The starting design was a nanobody modelled against a DUF721 domain-containing protein. Every statement about binding here rests on computed structures and interface scores, not on experiments.

Target sequence: MKNIREILSSRRVFGGIKIENLMILDCVWKKEMKDFSSYCDVHSIEGRILFVKVASSVIRNEMYIKKDEIIKRINKHFNYNFIKDIKFI

Starting nanobody: EVQLVESGGGLVQAGESLRLSCAASGSTFDILLMGWYRQPPGKQREGVAAINSNGLILYAESVKGRFAISKANAKNTVYLQMNSLRPEDTAVYYCKVYLRSDDYWGQGTQVTVSS

Residues are numbered sequentially along each chain, not by an antibody scheme. The nanobody's CDR2 lay along a target strand, where binder Ile57 made backbone hydrogen bonds with target His43 and Ile45. Binder Asn52 and Asn54 hydrogen-bonded to Asp26 on a target helix, while binder Tyr37, Ala50 and Leu58 gathered around Phe14 in a target loop. Salt bridges joined binder Lys64 to target Glu46 and binder Asp103 to target Arg12. This design served as the baseline until a better one replaced it.

The first design combined I57T and L58F in CDR2 and was a far poorer predicted binder. Binder Ile57 had paired with the target strand and rested against its Ser44, while Leu58 had contacted target Phe14, Leu22 and Ile45. The variant could not be placed reliably on the target. A rigid phenyl ring may have crowded the space that leucine filled, but the effects of the two mutations could not be separated.

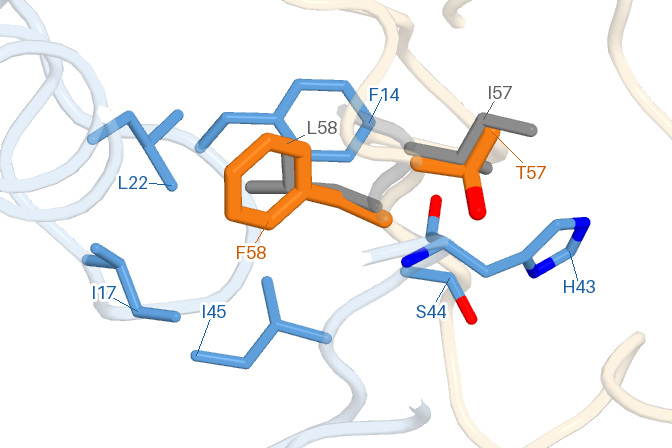
I57T and L58F are laid onto the earlier pose, with old side chains in gray, new ones in orange, and target residues including Phe14, Leu22 and Ile45 in blue. Dashes in these pictures mark polar contacts in a single prediction; the description keeps to bonds found in a majority of the models.

N52K, also in CDR2, was predicted to weaken binding. Binder Asn52 had hydrogen-bonded to target Asp26. Lysine could in principle form a salt bridge with that carboxylate, yet no dependable pose emerged. Its side chain was perhaps too long for a partner already within reach of asparagine.

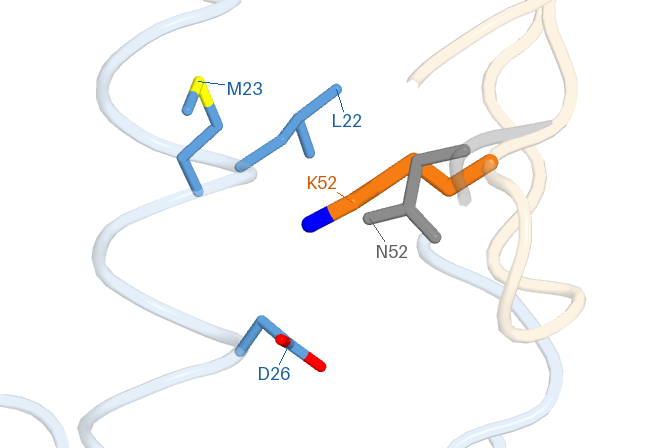
N52K is shown with target Leu22, Met23 and Asp26.

The CDR2 pair A50P and G55D was computed to be unfavorable. Binder Ala50 had sat against target Phe14, and Gly55 had only grazed target His43. The new pose was too uncertain to interpret. Proline removes a backbone hydrogen-bond donor, and replacing glycine restricts how a chain can turn, so either mutation might have distorted CDR2.

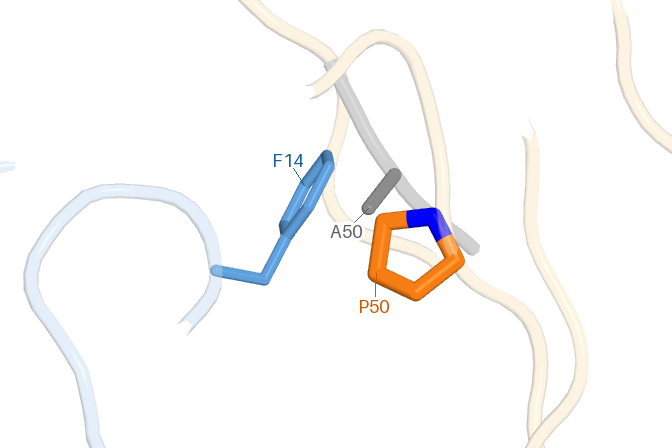
A50P is shown beside target Phe14.

The next design carried L56W and I57M in CDR2 and was a better predicted binder. Binder Leu56 had rested on target Ser44, whereas Trp56 reached Leu22, Leu25, Asp26 and Trp29 on the target helix and Val42 and Ile45 on the strand. Binder Met57 kept the backbone pairing and leaned on target His43. Some contacts were given up, including the hydrogen bond from binder Asn52 to target Asp26 and the packing of binder Leu33 against target Ile19. The large indole probably helped by filling a mostly hydrophobic groove between helix and strand, although it was never tested without I57M. Both mutations entered the baseline.

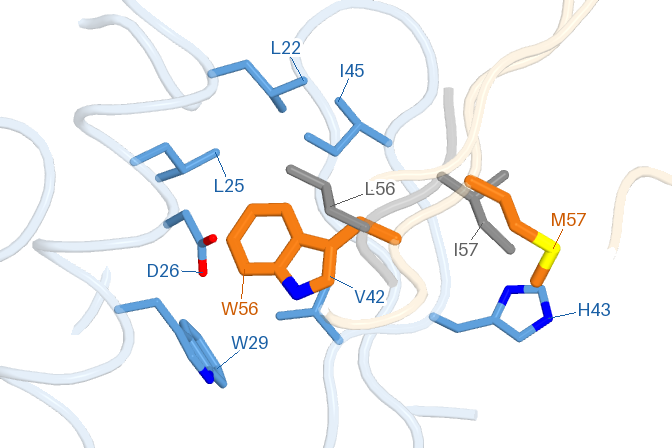
L56W and I57M are shown with target Leu22, Leu25, Asp26, Trp29, Val42, His43 and Ile45.

N54Y in CDR2 was predicted to weaken binding greatly. The small amide of binder Asn54 had hydrogen-bonded to target Asp26, and with tyrosine in its place the complex had no well-defined arrangement. The bulky ring may have been hard to accommodate so close to the target helix.

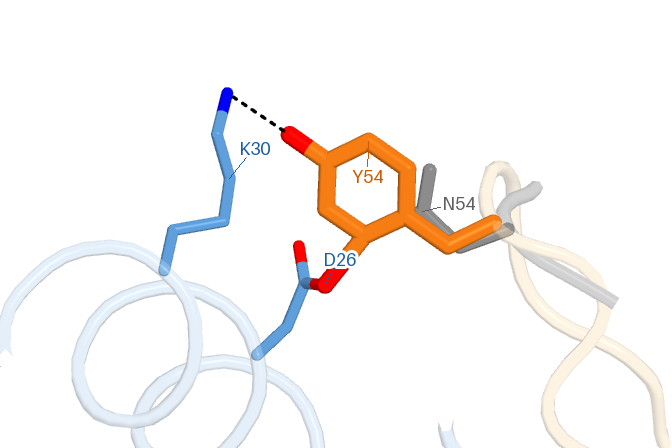
N54Y is shown with target Asp26 and Lys30.

In CDR3, D103V was inferior to the baseline by the score. Binder Asp103 had formed a salt bridge with target Arg12, but valine found no lasting partner, and the nanobody adopted a different pose. A hydrocarbon side chain cannot pair with the charge of arginine, and the rearrangement suggested that the bridge had helped to orient the binder.

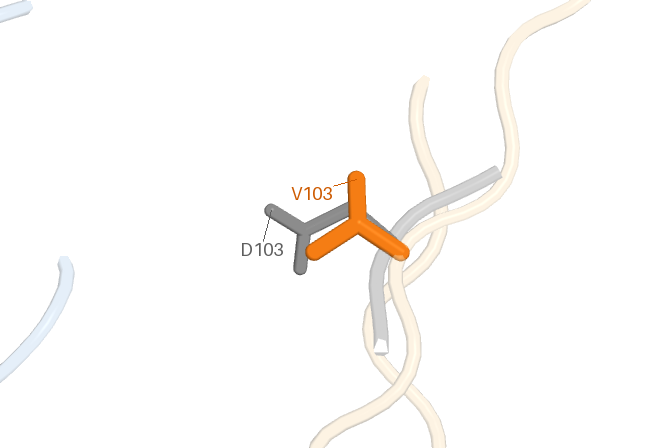
D103V is shown with the old binder laid onto the new pose.

N54M gave a poorer predicted binder. The hydrogen bond from binder Asn54 to target Asp26 was exchanged for packing between methionine and target Lys30. Methionine can lie along the hydrocarbon stem of lysine, but that contact apparently did not repay the cost of a longer, nonpolar residue at this point in CDR2.

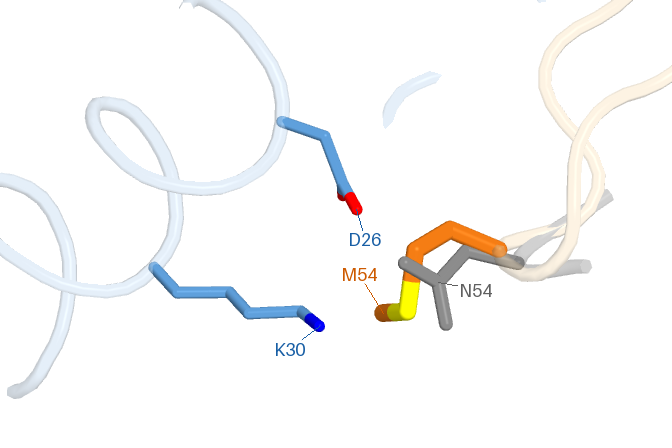
N54M appears alongside target Asp26 and Lys30.

The CDR1 mutation L33F was computed to be strongly unfavorable. In the baseline, binder Leu33 only brushed target Ile19 and Leu22, and phenylalanine packed against both. Closer contact with a hydrophobic patch would ordinarily be expected to help, so the contacts did not explain this result. The ring may have introduced strain within the binder.

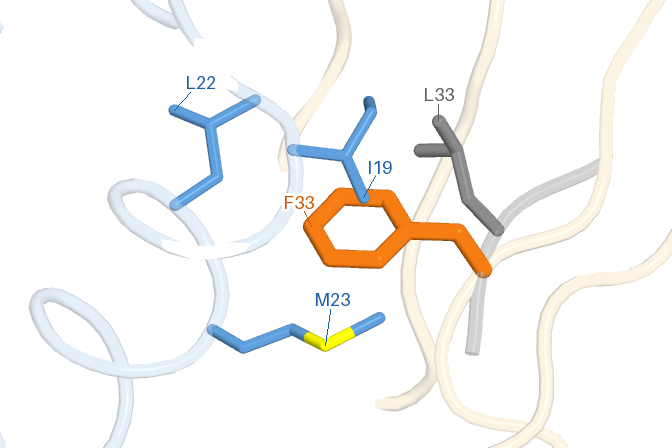
L33F is shown with target Ile19, Leu22 and Met23.

Combining A50I in CDR2 with D103E in CDR3 produced a much poorer predicted binder. Binder Ala50 had contacted target Phe14, and Asp103 had paired with target Arg12. Both mutations put larger side chains opposite the same target loop, and no trustworthy pose was found. Crowding was a plausible cause, but this design could not assign it to either position.

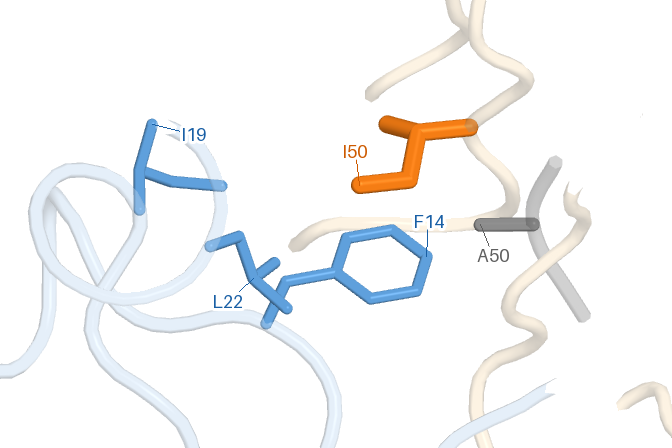
A50I is shown with target Phe14, Ile19 and Leu22.

D103S was far inferior by the score. Serine is small and polar, but it lacks the negative charge with which binder Asp103 had engaged target Arg12, and the placement of the nanobody became uncertain. Taken with the valine result, this suggested that a neutral residue, polar or not, was a poor substitute for the aspartate.

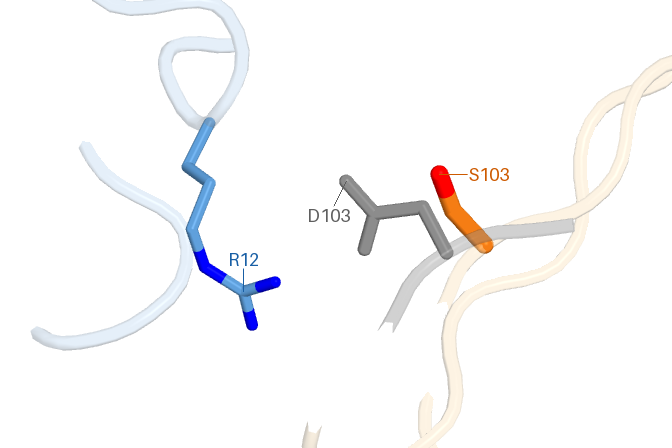
D103S is shown beside target Arg12.

R100H, also in CDR3, was predicted to weaken binding. Binder Arg100 had hydrogen-bonded through its backbone to target Arg12, whereas histidine made no persistent contact. The pose shifted, and the hydrogen bonds from the backbone of binder Leu99 to target Arg12 and from binder Tyr37 to the backbone of target Val13 were lost. Although the original contact used the main chain, the side chain may have influenced how the loop presented it.

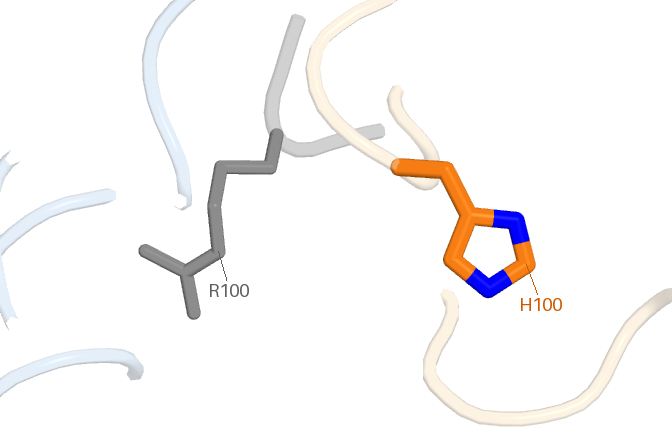
R100H is shown with the earlier binder superimposed on the new pose.

A design with N54Q in CDR2 and R100P in CDR3 was computed to be about neutral. Binder Gln54 lay against target Lys30 instead of bonding to Asp26, and Pro100 kept only a glancing contact with target Arg12. The contacts did not show why losing these hydrogen bonds cost so little. Each mutation may have been harmless, or one may have offset the other. Neither was carried forward.

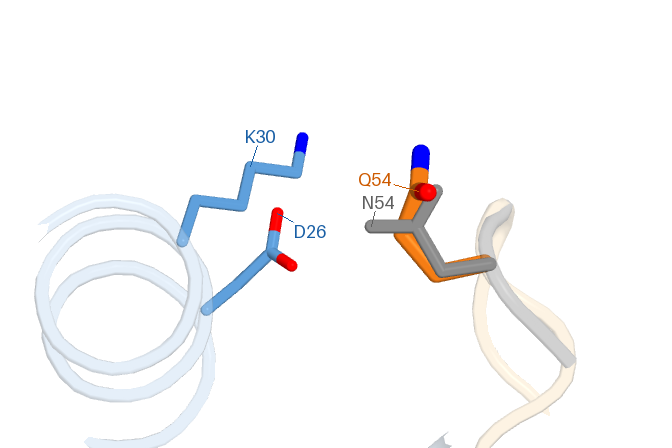
N54Q is shown with target Asp26 and Lys30.

N54G was superior to the baseline by the score. Glycine gave up the hydrogen bond of binder Asn54 and scarcely reached target Asp26. However, binder Asn52 regained its own bond to that aspartate, and binder Trp56 gained contact with target Leu50. Glycine permits backbone angles that are difficult for other residues, and it may have let CDR2 settle so that its neighbors fitted better. This would also agree with the lack of any gain in the designs bearing tyrosine, methionine or glutamine here. N54G joined the baseline.

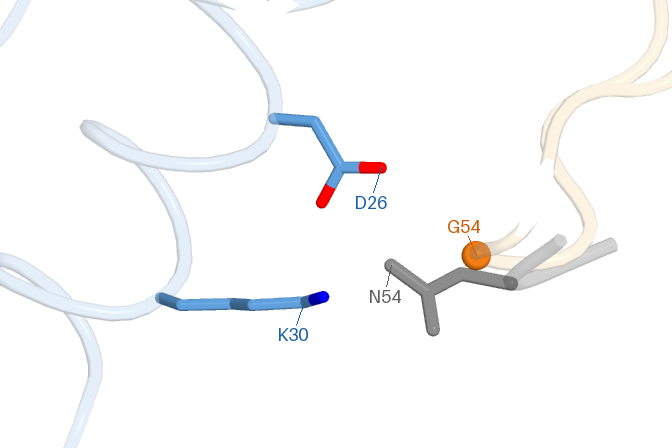
N54G appears with target Asp26 and Lys30.

In CDR1, L32I left predicted binding essentially unchanged. Binder Leu32 had contacted target Met23, and isoleucine reached target Ile19 as well. Elsewhere, binder Glu61 came close to target Glu46, bringing like charges together. The extra packing and the repulsion may have cancelled, or the two isomers may simply have suited this hydrophobic surface equally. The baseline kept leucine.

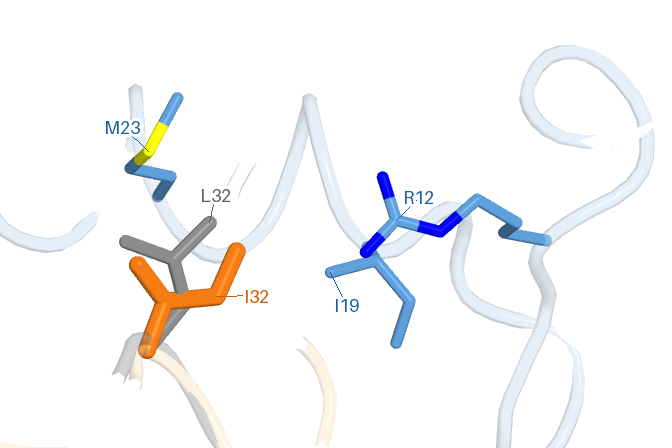
L32I is shown with target Arg12, Ile19 and Met23.

D103E, this time alone, was computed to be highly unfavorable. Glutamate preserved the salt bridge to target Arg12, but not the packing that binder Asp103 had made against it. The pose shifted, and binder Met57 lost its backbone hydrogen bond with target Ile45. One extra methylene group seemingly displaced the nanobody enough to disturb the strand pairing in CDR2. Together with the valine and serine designs, this implied that position 103 depended on length as well as charge.

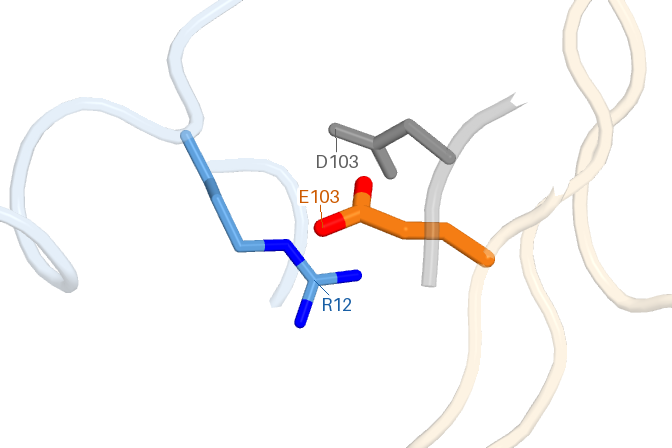
D103E is shown beside target Arg12.

The CDR2 mutations N52H and G55R together made a far poorer predicted binder. Binder Asn52 had bonded to target Asp26, while Gly55 had lightly touched target Val42 and His43. No reliable model of the new complex was obtained. An imidazole might have been too bulky beside the aspartate, or arginine might have disrupted a turn that relied on glycine, and the design did not distinguish between these possibilities.

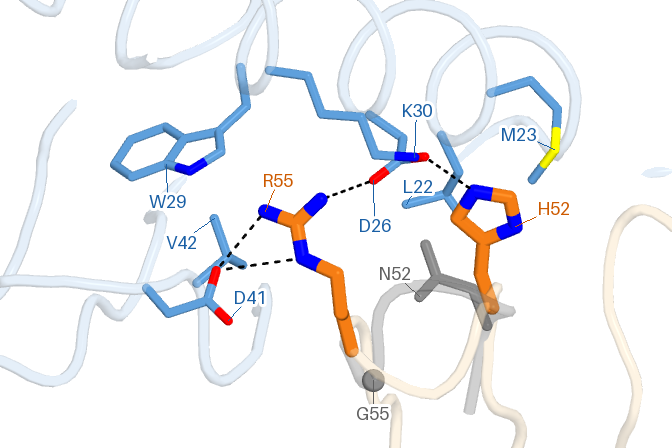
N52H and G55R are shown with target residues including Asp26, Trp29, Asp41 and Val42.

N52S was predicted to strengthen binding. Serine kept the hydrogen bond to target Asp26 with a shorter side chain, and the backbone of binder Gly54 now bonded to the same residue. Binder Leu33 also gained packing against target Phe14 and Leu22. In exchange, binder Trp56 lost its packing with target Leu22 and Asp26, as did binder Leu58 with target Ile45. The compact hydroxyl probably allowed the loop to approach the aspartate more closely, a reading consistent with the poorer designs that had lysine or histidine here. The mutation was kept.

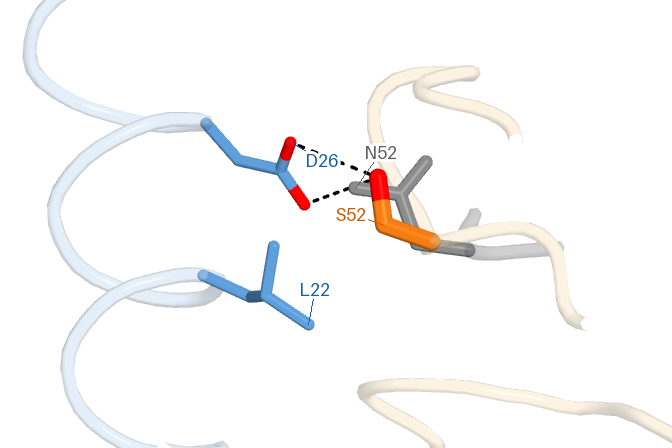
N52S is shown with target Leu22 and Asp26.

The best design overall therefore carried N52S, N54G, L56W and I57M. It was a far better predicted binder than the starting nanobody, and its interface was modelled with confidence.

Final nanobody: EVQLVESGGGLVQAGESLRLSCAASGSTFDILLMGWYRQPPGKQREGVAAISSGGWMLYAESVKGRFAISKANAKNTVYLQMNSLRPEDTAVYYCKVYLRSDDYWGQGTQVTVSS

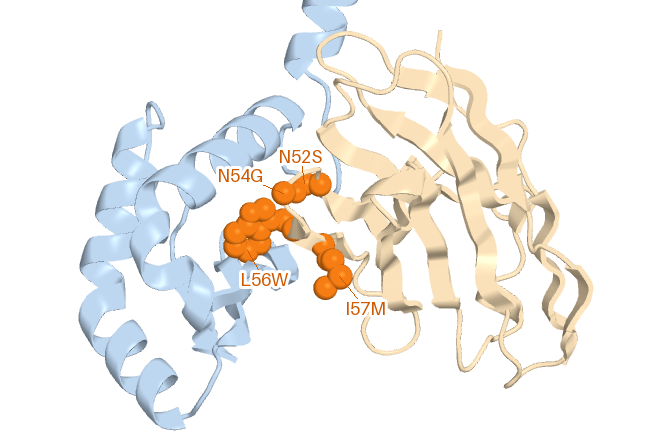
The whole final complex is shown with the target in pale blue, the binder in pale orange and the side chains that differ from the start as orange spheres.

For this target, the predictions favored a CDR2 that engaged the strand and the helix together. Binder position 57 supplied backbone pairing with target His43 and Ile45. A large aromatic residue at 56, introduced together with methionine at 57, lay among target Leu25, Trp29, Val42, Ile45, Leu50 and Val52. Opposite target Asp26, small residues were preferred, with a short hydrogen-bond donor at binder position 52 and glycine at 54. Target Arg12 was best served by aspartate at binder position 103, supported by the backbones of Leu99 and Arg100.

Around these sites, binder Leu33, Tyr37, Ala50 and Leu58 enclosed target Phe14, an aliphatic residue at binder position 32 covered target Ile19 and Met23, and binder Lys64 paired with target Glu46. In the binder, the predictions disfavored phenylalanine at 33, lysine at 52, tyrosine or methionine at 54, histidine at 100, and every replacement tried at 103, even glutamate. Changes at 50, 55 and 58 also fared poorly, although they were tested only in pairs. Added bulk was thus favored only in the design that filled the groove between the target's helix and strand, while short, well-placed polar groups were favored at the target's Asp26 and Arg12.